Substitutions in a nanobody modelled against a PTS fructose transporter subunit IIA

The target was PTS fructose transporter subunit IIA from Absicoccus, possibly one domain of the protein: MIGMIITGHGNFASGLTSSAEWFIGNLDNCVTVDFHIQDAPEVFYDHLLATVEFLSYCDSIIVLSDLVGGVPFQLSAQIANEKKNMQVVGGTNMGMLIEIAVARQEEGMTVEKLADIAVQIGQQQVAKFNFDEVKDDEENKI

The starting nanobody, numbered sequentially rather than by an antibody scheme, was: QVQLQESGGGLVQPGGSLRLSCAASGTLYRMRAMGWYRQAPGKERELVASIYSLNITNYAESVEGRFTISRDNVKNTLYLQMNSLKPEDTAMYYCRDRIRGSWGQGTQVTVSS

Co-folded model of the target and the binder:
């Protein structure tokens, strides 16, 4: 079982989780940890540690954070350096989250492979709208 | 809403091959995480092959090297190529949209001795 921590600045974690639940329902073995502007980084770090301990019944933990290099990312990476069973991914988006939430349930999935998949899927989920395709579709509807 | 329709099941001899198809349809539907499941009589339904965005795949140990999941995003069709079939592969096979939780009706695969 791969536990999941979603973390980020402000309501990134709680907001993104709310959106994911729209599609896939409750996220089992998953905890959100928000880093609010008024939080001391040391208190936030303690919350992250407590969350990791709460999920210690899982074989491994993947952390999905917002901004790469931000406080949630960096402190999660610091914890992961001390533990062999954690991976940290930054730059999380909805496409990454919803597919990783499903993929982490697969038998034989490792947290290392899951983190690699998260990066690949997340990068693919960013796209620009193609106006030329929409124009062709509108013409065909008449 | 999405509709999933499996086809390609049937009776095959041990060592034979079979290709399952799953046609997905729906307004503005796009496949993301998809899977093939199977359920043998008296057993729980189990995931045998999965495919994610970028055609990232994963397989149950019991079928790895013998089964290949693939898809055609233009036709919105998911495939399962099953080679070197064994009697223990006999089951009802189901296509699933793993994001929306939708199931197909299933197609029977029987590997007769």
């Amino acid at each position: 079982m791969i536990g999941m921590i979603i973390t980020g600045h402000g309501n990134f974690a709680s907001g993104l989780t709310s959106s994911a639940e729209w599609f896939i329902g409750n996220l089992d073995n998953c905890v959100t940890v928000d880093f609010h502007i008024q939080d001391a980084p040391e208190v936030f770090y303690d919350h992250l540690l407590a969350t990791v301990e709460f999920l210690s019944y899982c074989d491994s933990i993947i952390v999905l954070s917002d901004l790469v290099g931000g406080v949630p990312f960096q402190l999660s990476a610091q914890i992961a350096n001390e533990k062999k069973n954690m991976q940290v991914v930054g730059g999380t988006n909805m496409g990454m989250l919803i597919e990783i939430a499903v993929a982490r349930q697969e038998e034989g999935m490792t947290v290392e492979k899951l983190a690699d998949i998260a990066v690949q899927i997340g990068q693919q989920q960013v796209a620009k709208f193609n106006f030329d395709e929409v124009k062709d579709d509108e013409e065909n509807k008449i | 809403q999405v509709q999933l329709q499996e086809s390609g099941g049937g009776l095959v001899q041990p060592g034979g091959s079979l290709r399952l198809s799953c046609a997905a349809s729906g307004t503005l539907y796009r496949m993301r995480a998809m899977g093939w499941y199977r359920q043998a009589p008296g057993k729980e339904r189990e995931l045998v092959a999965s495919i994610y965005s970028l055609n990232i795949t994963n397989y149950a140990e019991s079928v790895e090297g013998r089964f290949t999941i693939s898809r055609d995003n233009v036709k919105n069709t998911l495939y399962l190529q099953m080679n070197s079939l064994k009697p223990e592969d006999t089951a009802m096979y189901y296509c699933r949209d793993r994001i929306r939780g939708s199931w197909g009706q299933g197609t029977q695969v029987t590997v007769s001795s």

All structures and effects on binding described here were inferred by computation, and none was measured.

The first mutant was Y52W/R98H. In the nanobody's CDR2, Y52 lay against target A103 and E106 and hydrogen-bonded to E106. In CDR3, R98 formed a salt bridge with the same glutamate and met V102 through packing and a hydrogen bond to its backbone. The mutant ranked far worse than the parent sequence and could not be placed reliably on the target. Losing both a hydroxyl and a positive charge probably left E106 poorly partnered.

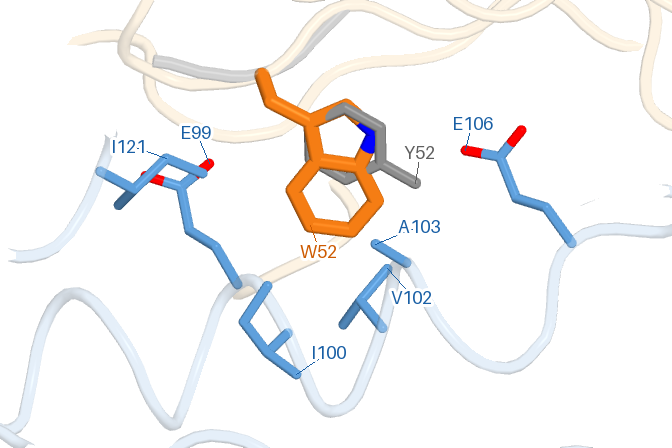
Y52W laid onto the parent pose near target E99, V102, A103 and E106, with the old side chain gray, the new one orange and target residues blue. The close-ups each come from a single predicted structure, whose polar contacts are dashed; the discussion ignores those that don't recur across predictions.

Y52L/I56F combined a substitution of that tyrosine with one at CDR2 residue I56, which rested on target I117. The calculation disfavored it and gave no dependable pose. Leucine cannot hydrogen-bond to E106, and phenylalanine may have been too bulky beside I117.

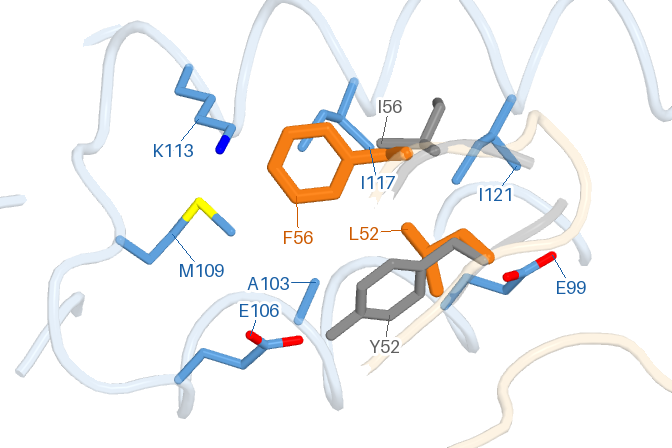
Y52L/I56F laid onto the parent pose, with target A103, E106 and I117.

R32H/S50T/Y52F altered CDR1 residue R32, a hydrogen-bond donor to target Q125, along with S50 and Y52, whose hydroxyls both engaged target E106. It ranked far worse, and its orientation was uncertain. Phenylalanine keeps the ring but drops the hydroxyl, histidine has less reach than arginine, and threonine adds a methyl group, so these modest changes could together have disrupted the polar contacts.

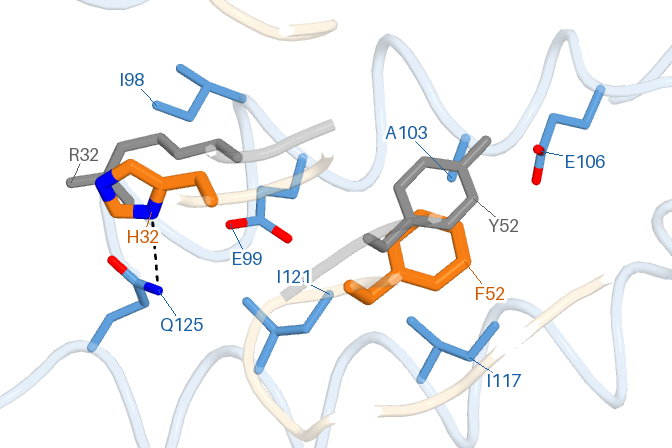
Y52F and R32H among target E99, A103, E106 and Q125.

R32L/I56V replaced the nanobody's partners for target Q125 and I117, respectively. This pair ranked worse, with no trustworthy model of the complex. Leucine offers the glutamine no hydrogen bond, and valine, a carbon smaller than isoleucine, may have covered I117 less well.

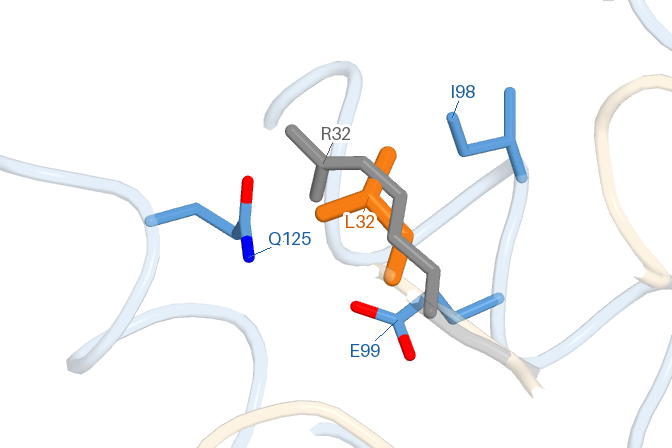
R32L beside target I98, E99 and Q125.

In N58W/I99Y, aromatic rings replaced CDR2 residue N58, which touched and hydrogen-bonded to target E106, and CDR3 residue I99, which sat against target I98 and E99. The mutant was strongly disfavored. No convincing pose emerged, but either ring might have crowded a site previously filled by a smaller side chain.

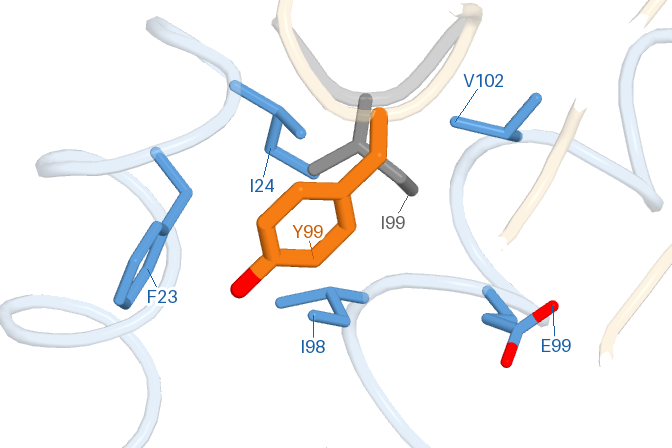
I99Y laid onto the parent pose near target F23, I24, I98 and E99.

L54I/R98F/I99V changed CDR2 residue L54, which leaned on target Q120 and Q124, together with the CDR3 pair that spanned target I98, E99, V102 and E106. It ranked far below the parent sequence and lacked a reliable placement. The isoleucine and valine were conservative choices, whereas phenylalanine can supply neither the arginine's salt bridge nor its hydrogen bond. That made R98F the likeliest cause, although it was not tested alone.

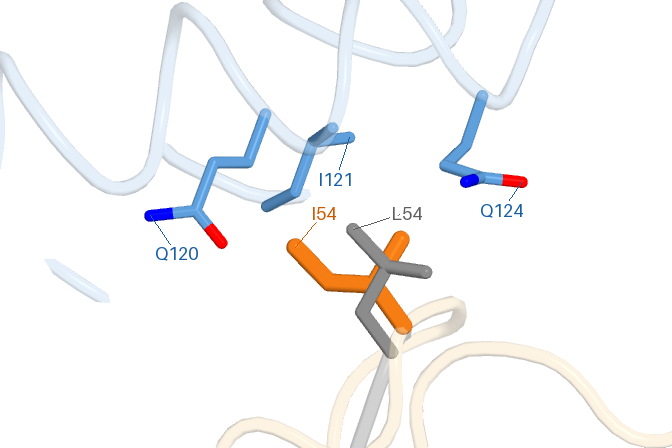
L54I next to target Q120, I121 and Q124.

R98M/I99L was confined to that CDR3 pair, the arginine bridging target V102 and E106 and the isoleucine touching target I98 and E99. The calculation strongly disfavored it and left the pose unresolved. Methionine is long and flexible like arginine but uncharged, which suggested that filling the space was not enough, though the altered branching at position 99 may also have mattered.

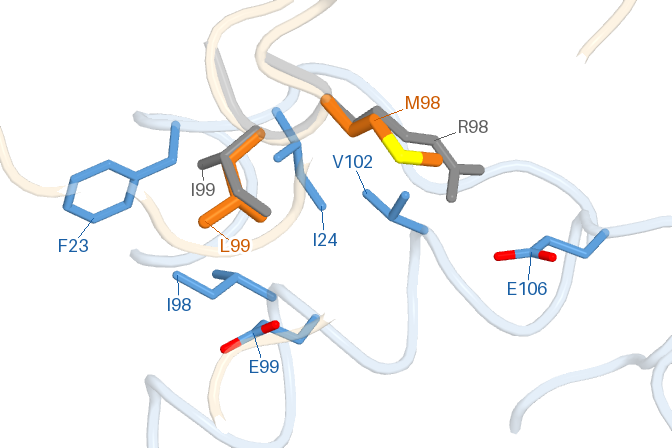
R98M/I99L laid onto the parent pose, with target I98, E99, V102 and E106.

Next came A33K/S53L/L54S. CDR1 residue A33 only grazed target E99 and V102. CDR2 residue S53 hydrogen-bonded to E99 through both backbone and side chain and touched target I121, while L54 lay along Q120 and Q124. The mutant ranked far worse, with no credible docked arrangement. Lysine might seem a natural partner for E99, but there may have been little room at either 33 or 53, and serine at 54 offered less surface to the glutamines.

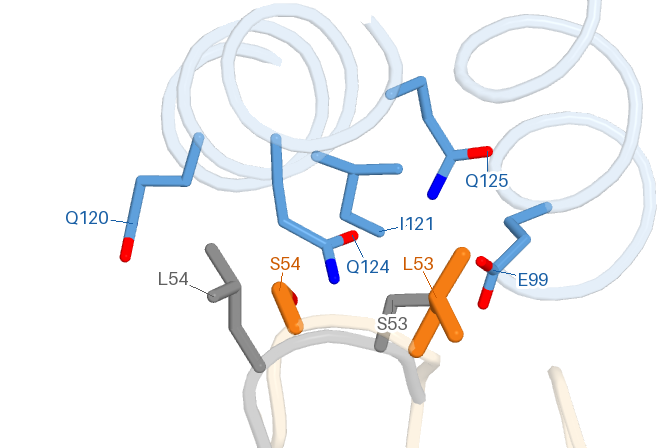
S53L/L54S laid onto the parent pose beside target E99, Q120, I121 and Q124.

M31I/R98K paired a substitution at CDR1 residue M31, which had no persistent target contact, with another replacement of the arginine facing target V102 and E106. It ranked worse, and the complex was poorly defined. Lysine retains the charge but lacks the broad guanidinium group that presumably let arginine reach the V102 backbone and E106 together. An indirect effect of M31I on the loop could not be excluded.

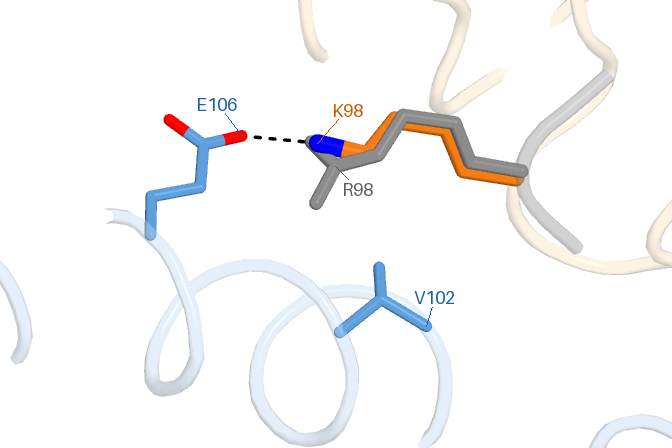
R98K with target V102 and E106.

Y52M/N58D exchanged two nanobody residues that each touched and hydrogen-bonded to target E106. The calculation disfavored this mutant and did not settle on a pose. Methionine has no hydroxyl, and aspartate replaces a donor amide with a negative charge that would be expected to repel the glutamate.

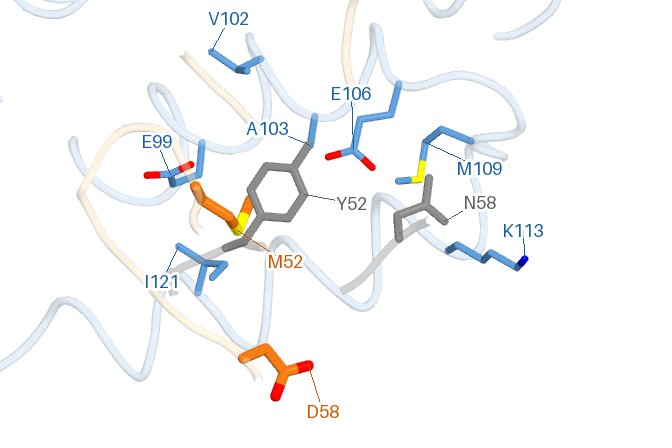
Y52M/N58D near target A103, E106 and K113.

I56L/N58P/I99V altered the nanobody's contacts with target I117, with E106, and with I98 and E99, in that order. It ranked below the parent sequence, and no placement was secure. Proline cannot donate a hydrogen bond and constrains the backbone, making it a plausible culprit, but the two aliphatic exchanges could also have loosened the fit.

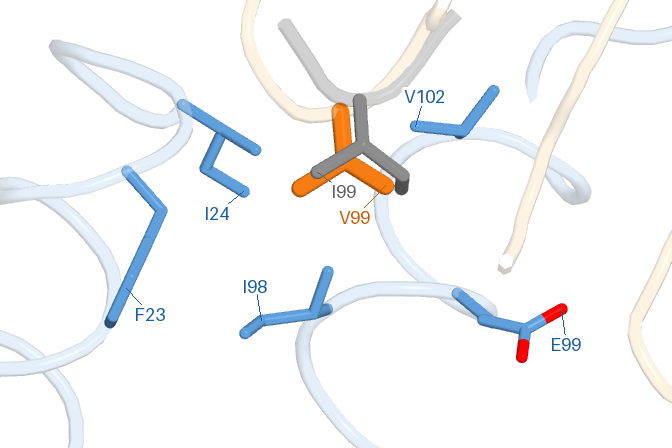
I99V near target I24, I98, E99 and V102.

Y52L/I56V/I99L put different aliphatic side chains in place of the tyrosine on target A103 and E106, the isoleucine on I117 and the isoleucine on I98 and E99. The result ranked far worse, without a usable pose. The drop exceeded that of Y52L/I56F, perhaps because small packing losses added to the missing hydroxyl.

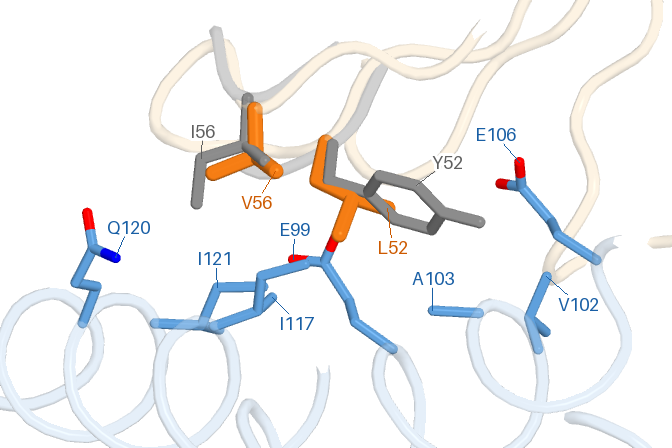
Y52L and I56V laid onto the parent pose, with target A103, E106, I117 and I121.

S53G/L54R removed the serine side chain that met target E99 and I121 and replaced the leucine lying on Q120 and Q124. This mutant ranked far better and became the parent sequence. G53 kept the backbone hydrogen bond to E99. R54 stayed against Q124, added a backbone hydrogen bond to it and formed a salt bridge with target E139. Elsewhere in the nanobody, A33 settled against E99 with a backbone hydrogen bond and I99 reached target I24, while Y52 lost its packing against E106. Arginine's charge may have suited the acidic end of the target, and glycine may have let the loop reseat, but the two contributions could not be separated.

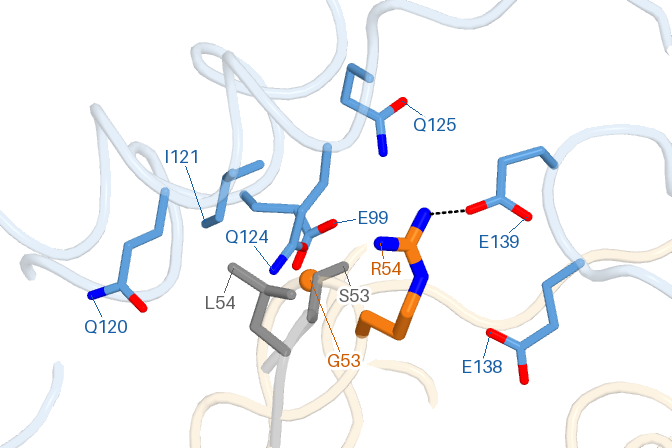
S53G/L54R with target E99, Q120, Q124 and E139.

R32K/S50T was made in this new parent sequence, where R32 lay against target E99 and hydrogen-bonded to Q125, and S50 hydrogen-bonded to E106. It was strongly disfavored. The nanobody adopted a different pose, in which K32 merely brushed target F23 and T50 brushed E99. Keeping a charge and a hydroxyl was apparently insufficient, perhaps because the original hydrogen bonds depended on the exact shapes of arginine and serine.

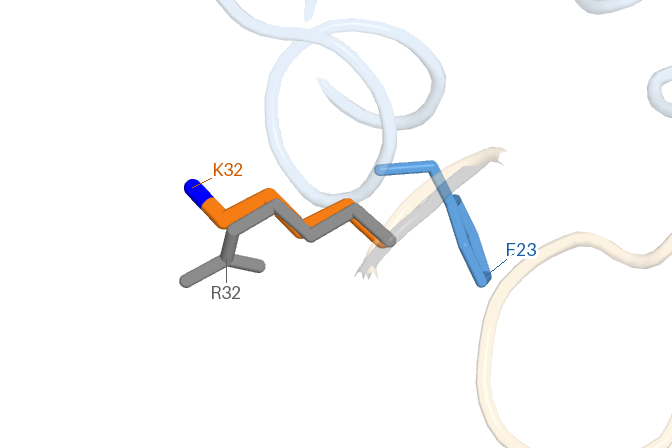
R32K near target F23, with the parent nanobody laid onto the new pose.

G53W/I56Q replaced the nanobody glycine whose backbone bonded to target E99 and the isoleucine that now covered target I117, Q120 and I121. The mutant ranked far worse and could not be docked with confidence. Tryptophan probably did not fit where the backbone approached E99 so closely, and glutamine put a polar amide against two isoleucines.

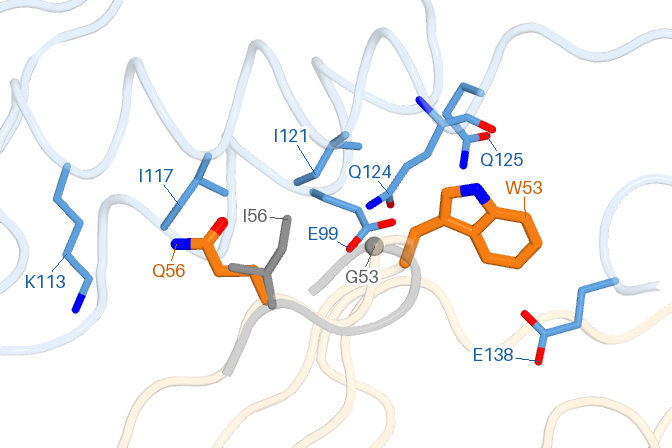
G53W/I56Q laid onto the parent pose near target E99, I117, I121 and Q124.

S50T/G53F/I56T changed the same two positions, facing target E99 and the patch around I117, along with the serine bonded to E106. The calculation strongly disfavored it, and the pose was again indeterminate. Like leucine and tryptophan before it, phenylalanine may have overfilled position 53, while threonine at 56 offered less hydrophobic surface.

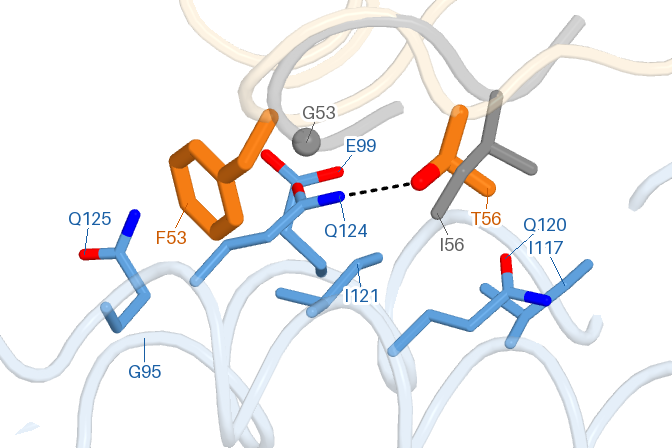
G53F and I56T with target E99, I117, Q120 and I121.

R30N/G53S/N55T restored the original serine at 53, where glycine bonded to target E99 through its backbone. It also changed CDR1 residue R30 and CDR2 residue N55, which made only glancing contact with target E139 and Q124, respectively. The mutant ranked better and was carried forward as the parent sequence. S53 kept the backbone bond to E99, touched I121 and Q124, and hydrogen-bonded to Q124 and Q125. T55 bonded to Q124 through both backbone and side chain, while N30 only skimmed target I142. Nanobody Y52 gained packing against E99 and E106, and I56 against Q124, although N58 lost its packing against E106. The new bonds to the glutamines were a likely source of the gain, though no substitution was isolated. Glycine was evidently not essential to the previous improvement.

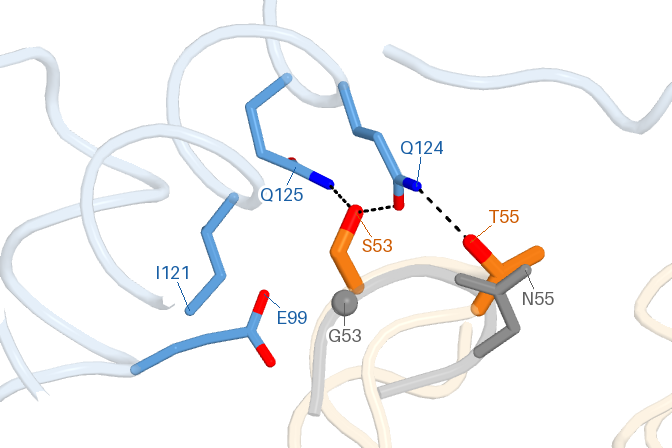
G53S and N55T beside target E99, I121, Q124 and Q125.

S50T/R54W/N58Y altered the serine bonded to target E106, the arginine that lay on Q124 and bonded to it through its backbone, and the asparagine now bonded to both E106 and K113. It ranked far worse, with no well-supported pose. The rings may have disturbed the polar contacts at both sites. S50T had also appeared only in strongly disfavored mutants, though never by itself.

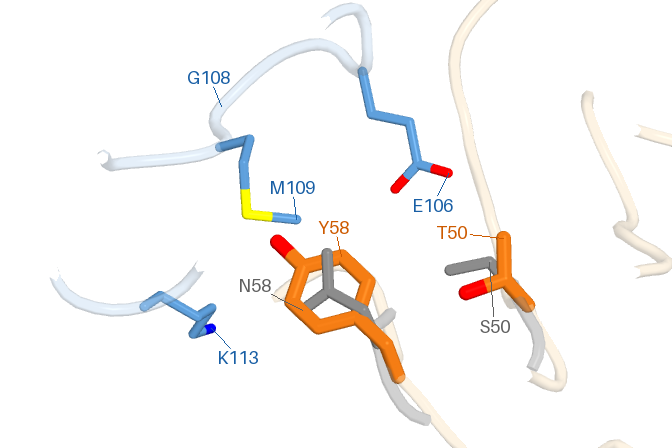
S50T and N58Y near target E106, M109 and K113.

The best design overall was therefore R30N/L54R/N55T relative to the start, with serine back at 53. It ranked far better than the starting nanobody, and its predicted interface was moderately confident. Its sequence was: QVQLQESGGGLVQPGGSLRLSCAASGTLYNMRAMGWYRQAPGKERELVASIYSRTITNYAESVEGRFTISRDNVKNTLYLQMNSLKPEDTAMYYCRDRIRGSWGQGTQVTVSS

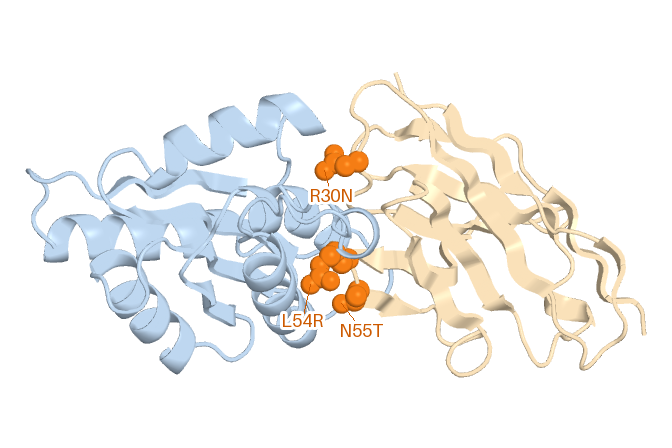
The final complex, with the target pale blue, the nanobody pale orange and the side chains that differ from the start as orange spheres.

Against this target, the predictions favor a binder that surrounds E106 with hydrogen-bond donors and a positive charge. Here those were S50, Y52, N58 and R98, with framework L47 alongside. Tyrosine at 52 also covered target E99, A103 and I121, asparagine at 58 reached K113, and arginine at 98 engaged the V102 backbone. Target E99 was met by the backbones of nanobody A33 and S53, where small residues appear to fit best.

Along the target helix from I117 to Q125, the predictions favor isoleucine at binder position 56 for the hydrophobic patch, small hydroxyl side chains at 53 and 55 for the glutamines, and arginine at 32 for Q125. Arginine at 54 belonged to both improved designs, but its E139 salt bridge was not among the final contacts, so its packing and backbone bond to Q124 look like the steadier features. At the edges, nanobody I99 rested on target I24 and framework V74 on D136.

The calculations argue against bulk at 33, 53 or 58, negative charge beside target E106, polar residues at 56, and even conservative replacements of R32, S50, Y52, R98 or I99. Because every mutant combined substitutions and most disfavored ones had no reliable pose, these position-by-position preferences remain inferences about predicted binding.